# Substitutions in a nanobody against a Nocardioides cupin domain-containing protein

The binder covers a surface of β-strands and adjoining loops on a cupin domain-containing protein from Nocardioides, where aliphatic side chains lie among polar and basic ones. It is a nanobody (VHH) of 122 residues.

Target sequence: MSAKEDGRVDLTRVAAELVGDLGNHASGRTARTIVHGSGLRTVVMALDTGRELADHKAPGPAVLQVLRGELELRWEGEVAVLREGELIPIPDAIHAVHAQTRCAFMLSVALPSA

Starting nanobody sequence: QVQLQESGGGSVQPGGSLTLSCAASGYIDSTYAMGWFRQAPGKENEGVAAIDYDGIYTTYADSVKGRFTISRDNAKDTVYLRMNSLKPEDTAIYYCASWFITYDFGSGANYWGQGTQVTVSS

Backbone model:
Amino acid sequence: MSAKEDGRVDLTRVAAELVGDLGNHASGRTARTIVHGSGLRTVVMALDTGRELADHKAPGPAVLQVLRGELELRWEGEVAVLREGELIPIPDAIHAVHAQTRCAFMLSVALPSA
Amino acid sequence: QVQLQESGGGSVQPGGSLTLSCAASGYIDSTYAMGWFRQAPGKENEGVAAIDYDGIYTTYADSVKGRFTISRDNAKDTVYLRMNSLKPEDTAIYYCASWFITYDFGSGANYWGQGTQVTVSS
Repeated sequence: MSAKEDGRVDLTRVAAELVGDLGNHASGRTARTIVHGSGLRTVVMALDTGRELADHKAPGPAVLQVLRGELELRWEGEVAVLREGELIPIPDAIHAVHAQTRCAFMLSVALPSA
Repeated sequence: QVQLQESGGGSVQPGGSLTLSCAASGYIDSTYAMGWFRQAPGKENEGVAAIDYDGIYTTYADSVKGRFTISRDNAKDTVYLRMNSLKPEDTAIYYCASWFITYDFGSGANYWGQGTQVTVSS
């Protein structure tokens, strides 16, 4: 996928490409870095149905935006079900993502200074 | 089950070169960011280099910029660290590392290898 001259990215196309490529990955996961900034990292990931990103904690303030499909964000016994177009701030806790359908989501994370 | 296996460590003279390899197996593949940390005697772990999923973005510690190059071969699920112009202060145990989602040196990695020793001595 190519970016526009001014650095803009078509997230709908990125999400479709990553979901479309899931069958070529035994893990049932695909990912692409969208923004690689010194203070901001943005990544789009796709998951096949039933796949999970394991428990982890974000390195800074972060949000998750669903670009396609349906997923669960799980943390400390809580579950939030999220669909395309929804955004949730990621809790300051260990959390996991579980795909309810084939899905794609964007993570935007503020990175600490070096 | 996830396994990272480093190789290529050894002893070299100052100014020499080494290439480290890390073979990933189990559930680690091209959907993980990969990288290297090192720990010198009496010091804390420090990030050395990281590479994203498809190899488009790389990050280096200031102390190694221009001397070290990280790359990956996703067909082999292997990441490499080419180390040139080695200095005695590069002496450390070098650990392969991987990240699920976000990758940076400050948060630590999700998975770690067992480490390989690099010794640069005059």

Residues are numbered sequentially along each chain, not by an antibody scheme. All structures and outcomes are model predictions, and none has been tested experimentally.

In the starting design, CDR1 meets target Ser27, Arg29 and Thr30. CDR2 lies along the target from Ala31 to His36 and touches Val43, while CDR3 reaches target Thr33, His36, Arg41, Pro59 and Leu107.

## Y57F+T102L

Upon Y57F+T102L, the complex is predicted to form about as readily as with the starting design. In CDR2, Phe57 rests against target Thr33 and His36, as the tyrosine does. In CDR3, Leu102 exchanges the threonine's contact with target Pro59 for Arg41, Val43, Leu107 and Val109. Binder Ile101 and Tyr103 lose contact with target Leu107 and His36, respectively, which may cancel any gain. The pair is not kept.

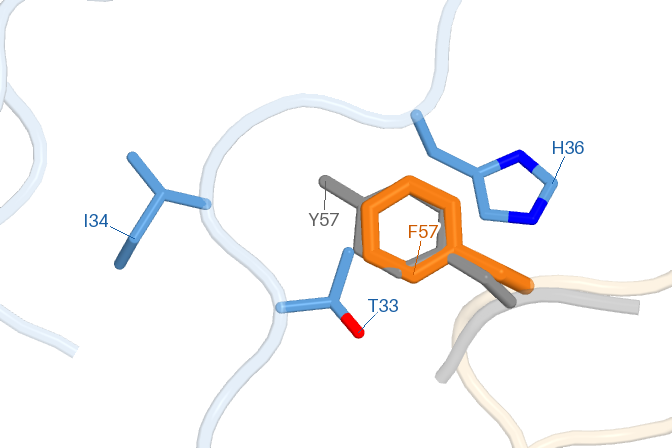
Y57F beside target Thr33, Ile34 and His36, with the old side chain in gray, the new one in orange and target residues in blue. Throughout, dashed lines are the polar contacts of just the one model drawn; only those that persist from model to model count as bonds in the text.

## T102L

Once T102L is made alone, the modelled interaction is undermined. Binder Thr102 touches target Pro59, but the leucine variant cannot be placed reliably, so contacts do not explain the loss. Comparison with the preceding candidate suggests that binder Phe57 offsets a cost of the leucine. The starting design stands.

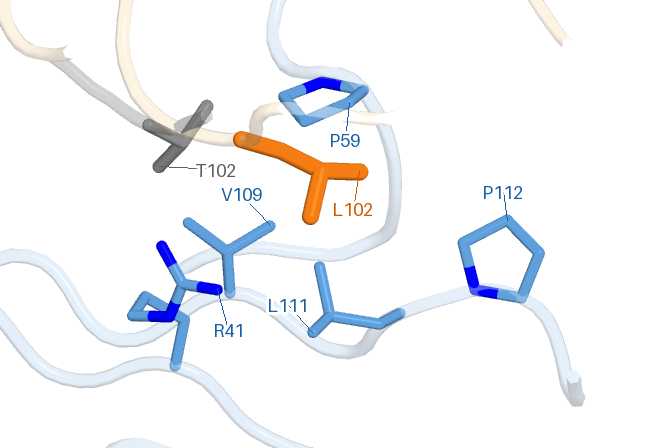
T102L with target Arg41, Pro59, Val109, Leu111 and Pro112.

## Y57I

For Y57I, the predicted effect on binding is unfavorable. The substitution removes the ring lying against target Thr33 and His36, and no dependable pose emerges. A flat aromatic side chain may suit this patch better than a shorter, β-branched one. The candidate is dropped.

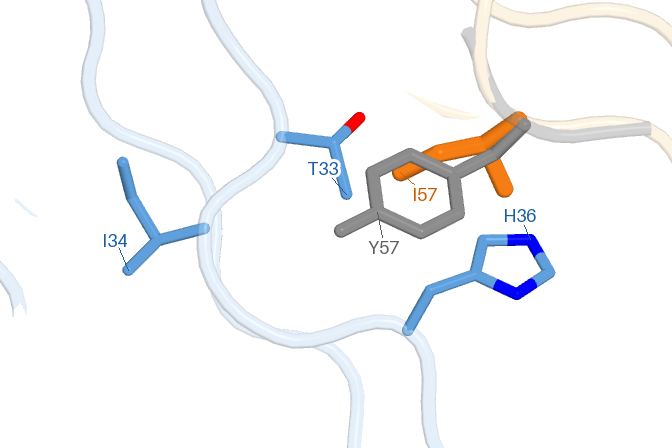
Y57I laid onto the earlier design's pose, near target Thr33, Ile34 and His36.

## A33E+Y57F

The binder carrying A33E+Y57F is predicted to outperform the starting design. Ala33 in CDR1 has no steady partner, whereas Glu33 forms a salt bridge with target Arg41. Binder Phe57 retains the contacts with target Thr33 and His36.

The pose shifts: binder Ser30 gains a hydrogen bond to the backbone of target Ala31, and the backbone of binder Ile101 gains one to target Arg41. Binder Thr31 leaves target Arg29 and Thr30, and binder Asp52 loses its hydrogen bond to target Thr33. The new charge pair is a plausible source of the gain, though neither substitution is isolated. Both are carried forward.

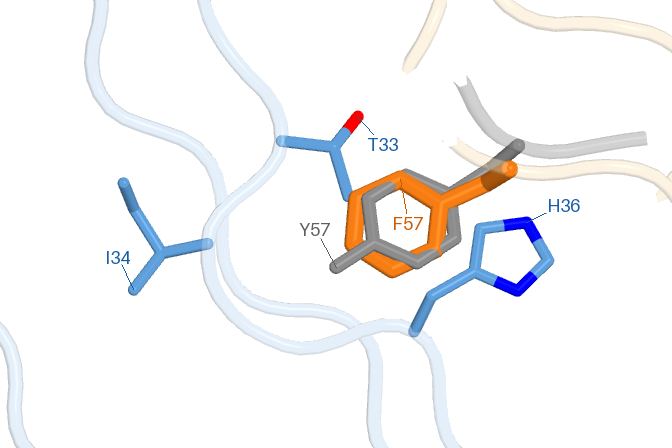
Y57F with target Thr33, Ile34 and His36.

## E33D+D52E

Upon E33D+D52E, the complex is expected to form far less readily than with the best design so far. Beforehand, binder Glu33 pairs with target Arg41, and Asp52 in CDR2 only grazes target Thr33; afterwards, the pose is uncertain. Both charges are conserved, which points to side-chain length. Aspartate may fall short of the arginine, or the longer Glu52 may fit poorly. Neither is kept.

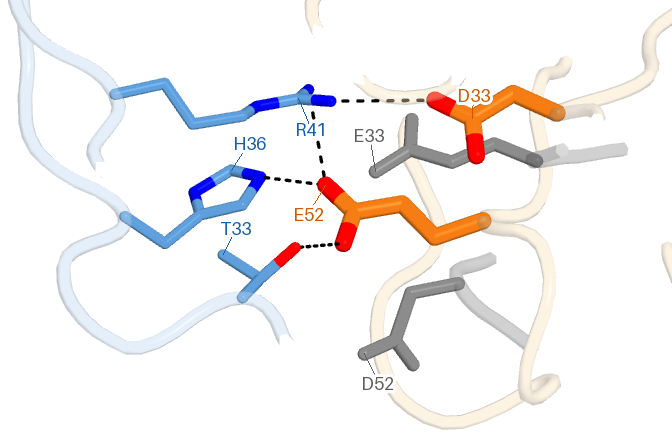
E33D and D52E with target Thr33, His36 and Arg41.

## D29Y+D54E

Once D29Y+D54E is introduced, the predicted interaction is severely weakened. Asp29 in CDR1 has a hydrogen bond to target Ser27 and a salt bridge with target Arg29. In a shifted pose, Tyr29 instead lies against target Met45, Leu53 and His56. In CDR2, Asp54 scarcely reaches target Arg32, whereas Glu54 forms a salt bridge with it, touches target Ala31 and hydrogen-bonds to the backbone of target Thr33.

Binder Tyr32 also gains contacts, while binder Ser30 and Thr31 lose theirs with target Ala31. The new interactions apparently cannot replace the original CDR1 arrangement, and the pair is discarded.

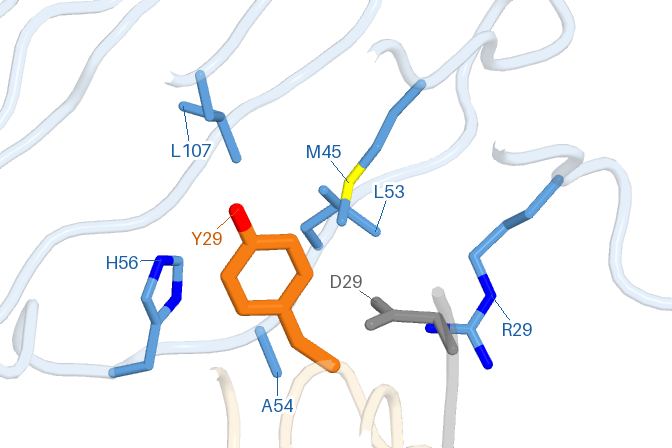
D29Y, with the old binder laid onto the new pose, near target Arg29, Met45, Leu53 and His56.

## D104P

For D104P, the computed effect on binding is favorable. Asp104 in CDR3 touches target Leu111; Pro104 keeps that contact and adds target Pro59. A nonpolar ring probably suits these two loop residues better than a carboxylate, and proline may also restrain the binder's loop. The substitution joins A33E+Y57F in the best design so far.

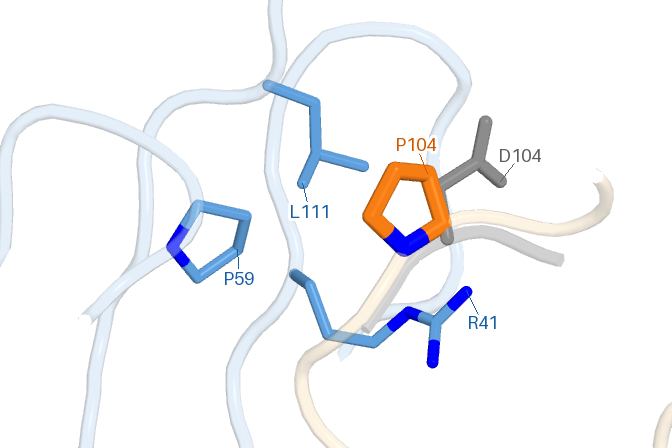
D104P with target Arg41, Pro59 and Leu111.

## Y103N

The binder carrying Y103N is predicted to underperform the best design so far. Tyr103 in CDR3 hydrogen-bonds to the backbone of target Lys57 and leans on target Pro59, while Asn103 makes no lasting contact, probably because it is too short. The pose moves, giving binder Tyr27 and Thr31 new contacts but breaking the hydrogen bonds from binder Ser30 and Ile101 to the target. Tyr103 stays.

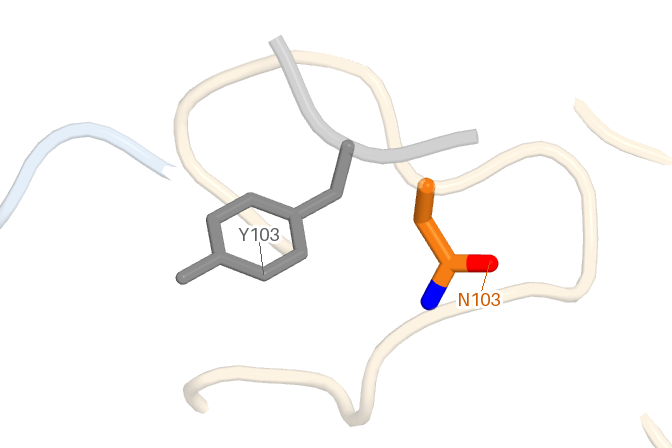
Y103N, with the old binder laid onto the new pose and no target residue close enough to be drawn.

## T102L with Glu33, Phe57 and Pro104

Upon T102L in this background, the modelled complex forms about as readily as with the best design so far. Binder Thr102 now touches target Val109, and leucine extends the contact to target Val43 and Leu107. The added hydrophobic contact brings no evident benefit, so threonine is retained. The same substitution is unfavorable in the starting design, so its effect depends on context.

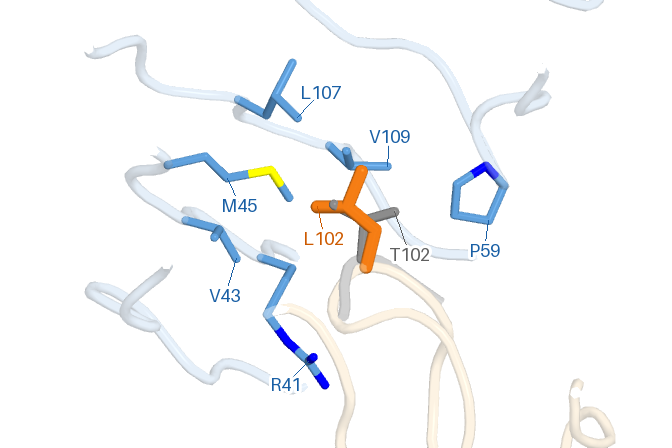
T102L with target residues including Val43, Leu107 and Val109.

## D29T

Once D29T is made, the computed interaction is greatly undermined. Binder Thr29 has no stable contact, forfeiting the aspartate's hydrogen bond to target Ser27 and its salt bridge with target Arg29. This single substitution supports an anchoring role for the carboxylate, whose loss may also contribute to the D29Y+D54E result. Asp29 is kept.

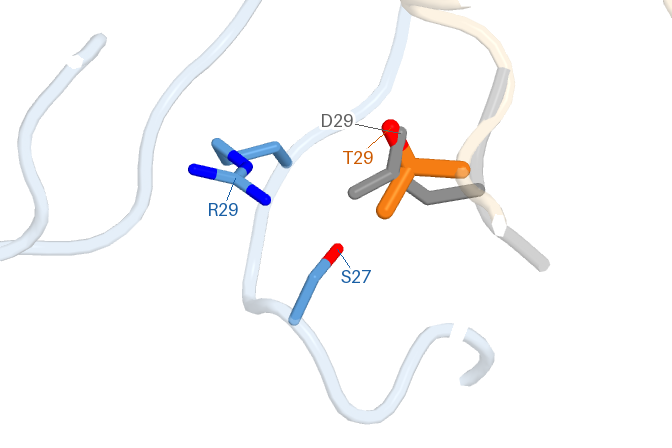
D29T with target Ser27 and Arg29.

## T102L+Y103N

For T102L+Y103N, the predicted effect on binding is unfavorable. In place of the threonine's contact with target Val109, Leu102 only brushes target Arg41 and Pro59. Asn103 lacks the tyrosine's hydrogen bond to target Lys57 and hardly meets Pro59, from which binder Pro104 also separates. A new hydrogen bond from binder Thr31 to target Arg29 seems insufficient to compensate. The result agrees with Y103N alone, and the pair is dropped.

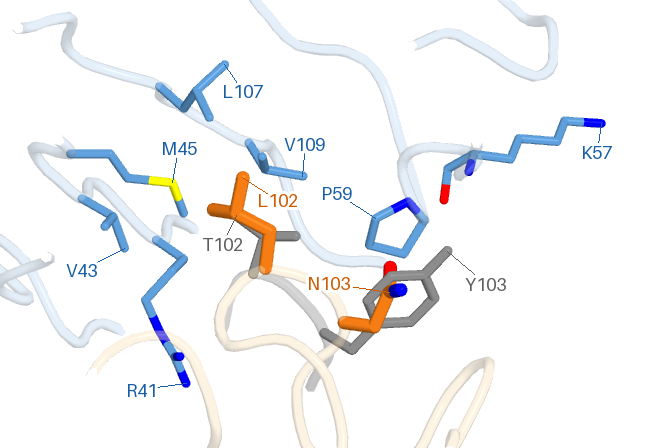
T102L and Y103N with target residues including Arg41, Lys57, Pro59 and Val109.

## Y53L+F100N

The binder carrying Y53L+F100N falls far behind the best design so far in predicted binding. In CDR2, Leu53 loses the tyrosine's marginal contact with target His25. In CDR3, Phe100 sits against target Met45, Leu53 and His56, whereas Asn100 only skims the first two. Placing a small polar amide on this largely hydrophobic patch is the likelier cause, although the two effects are not separated. Neither substitution is kept.

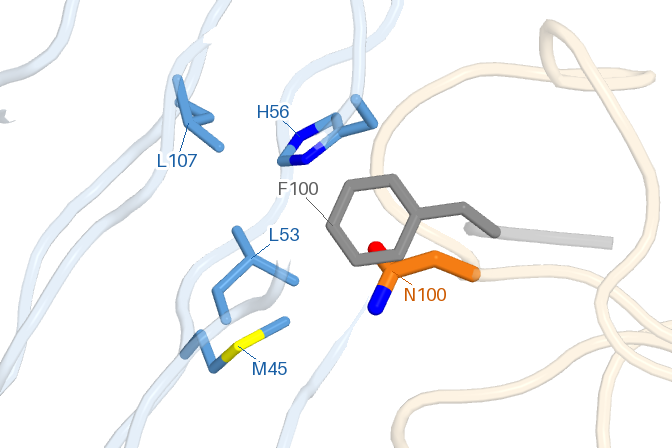
F100N with target Met45, Leu53, His56 and Leu107.

## S30Q+F57Y

Upon S30Q+F57Y, the complex is predicted to form more readily. Gln30 in CDR1 preserves the serine's contact and backbone hydrogen bond with target Ala31, and its longer side chain also reaches target His25 and Thr30. Binder Thr31 moves from target Ala31 to Arg29. The restored Tyr57 touches target Thr33 and His36, just as phenylalanine does. The contacts suggest that glutamine contributes, but no candidate tests it alone. Both substitutions are carried forward.

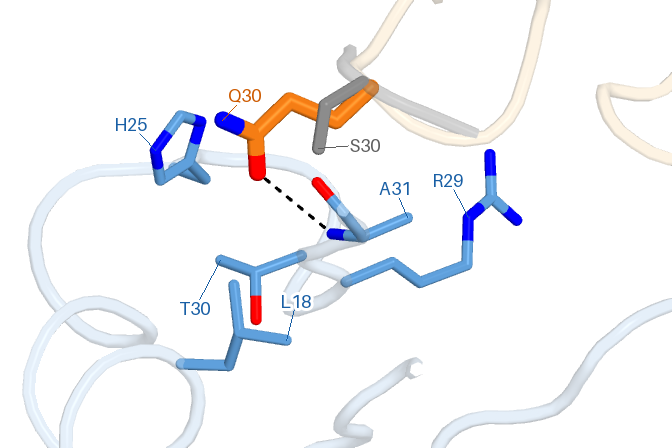
S30Q with target Leu18, His25, Arg29, Thr30 and Ala31.

## P104Y

Once P104Y is made, the modelled interaction weakens. Binder Tyr104 keeps the contact with target Leu111 but loses target Pro59, resembling the original aspartate. Since proline is preferred over both an acidic and an aromatic residue, its compact shape or backbone constraint may be what matters. Pro104 remains.

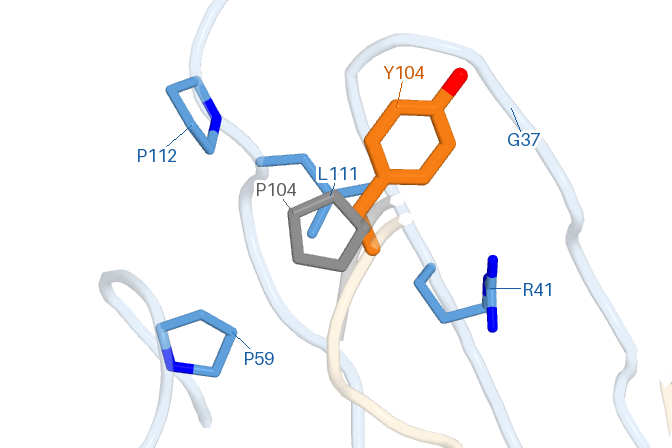
P104Y with target residues including Pro59, Leu111 and Pro112.

## E33W+F100R

For E33W+F100R, the expected effect on binding is strongly unfavorable. Binder Trp33 touches target His36 but gives up the salt bridge with target Arg41. Binder Arg100 loses the phenylalanine's contacts with target Met45, His56 and Leu107, keeping Leu53. It gains a salt bridge with target Asp55 and a hydrogen bond to the backbone of target Ala54, yet brings its positive charge close to target Arg29. The lost charge pair, reduced packing and repulsion could each contribute. The candidate is discarded.

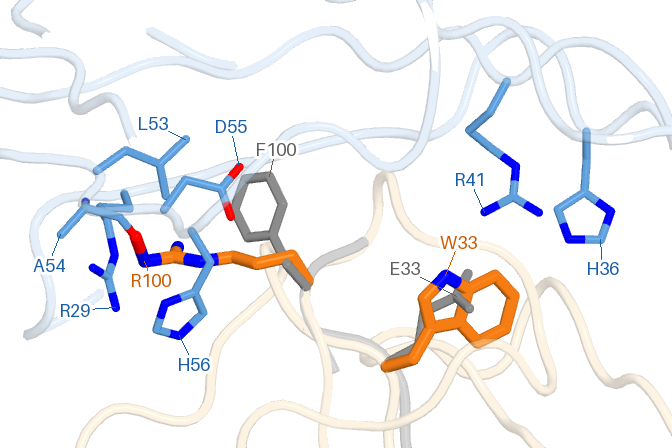
E33W and F100R with target residues including Arg29, His36, Arg41, Leu53 and Asp55.

## Y103E

The binder carrying Y103E roughly matches the best design so far in predicted binding. Glu103 loses the tyrosine's hydrogen bond and lies at the edge of contact with target Arg41, Lys57 and Pro59. Elsewhere, binder Tyr27 gains hydrogen bonding to target Ser27, and binder Thr102 leaves target Leu107. Attraction to the nearby basic residues may compensate in a way that neutral asparagine cannot. With no clear gain, Tyr103 is retained.

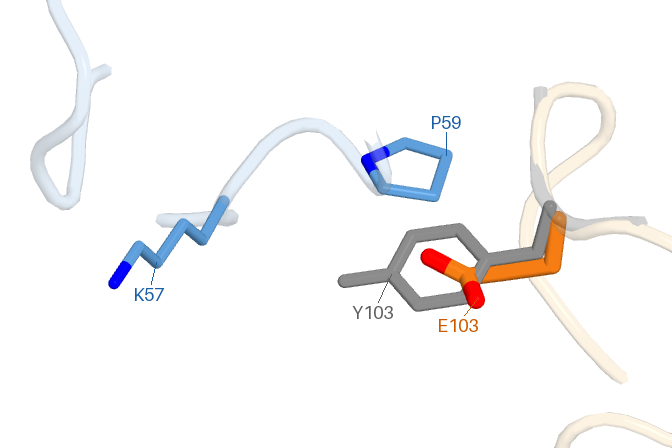
Y103E with target Lys57 and Pro59.

## Y57R+Y103F

Upon Y57R+Y103F, the complex is predicted to form far less readily. Binder Arg57 still touches target Thr33 and His36, but replaces an aromatic ring with a flexible, charged chain. Binder Phe103 stays on target Pro59 and lacks the hydrogen bond to the backbone of target Lys57. Either substitution may matter, and these modest contact changes do not fully explain so large a loss. Neither is kept.

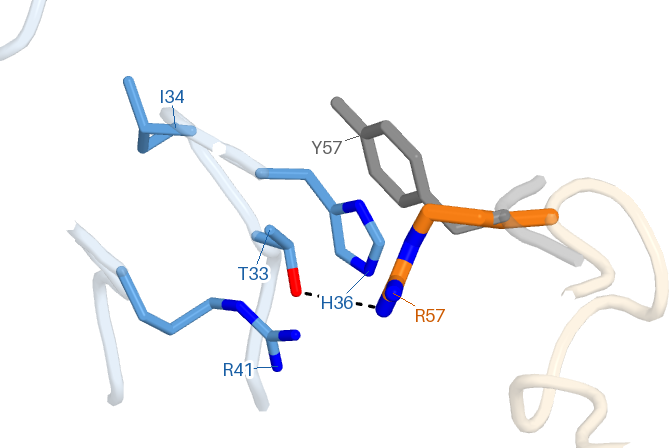
Y57R with target Thr33, Ile34, His36 and Arg41.

## S30Q+A33E+D104P and the target's preferences

The best design overall is the one reached with S30Q+F57Y. Because position 57 returns to tyrosine, it differs from the start by S30Q+A33E+D104P. Its predicted binding is far better than that of the starting design, and its interface is modelled with confidence.

Final nanobody sequence: QVQLQESGGGSVQPGGSLTLSCAASGYIDQTYEMGWFRQAPGKENEGVAAIDYDGIYTTYADSVKGRFTISRDNAKDTVYLRMNSLKPEDTAIYYCASWFITYPFGSGANYWGQGTQVTVSS

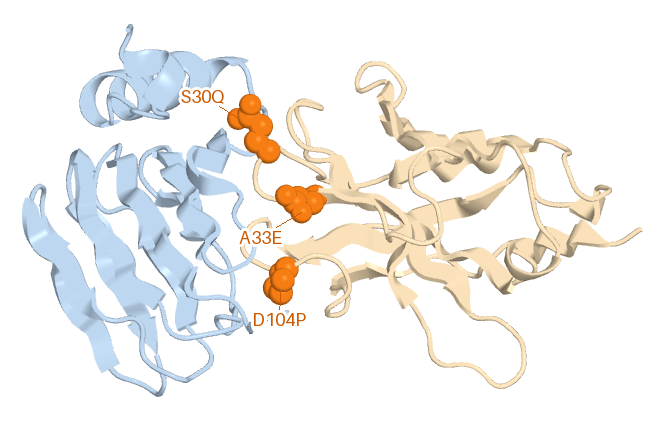
The whole final complex, with the target in pale blue, the binder in pale orange and side chains that differ from the start as orange spheres.

The predictions favor acidic binder residues opposite two target arginines: Asp29 against target Arg29 and Ser27, and Glu33 against target Arg41. They also favor aromatic rings at binder position 100, on target Met45, Leu53, His56 and Leu107, and at position 57, on target Thr33 and His36. Binder Pro104 suits target Pro59 and Leu111, and binder Gln30 combines reach with a hydrogen bond to the backbone of target Ala31. Support for Gln30, Glu33 and Phe100 comes only from paired substitutions.

At binder position 103, tyrosine engages target Lys57 and Pro59, and glutamate does about as well, whereas asparagine does not. Threonine suffices at position 102, where leucine offers no predicted gain. The models argue against removing the charge at binder position 29 or replacing Pro104, and for caution in shortening or neutralizing Glu33 or removing the rings at positions 57 and 100. Candidates that lose these features can fare much worse even when they form new salt bridges.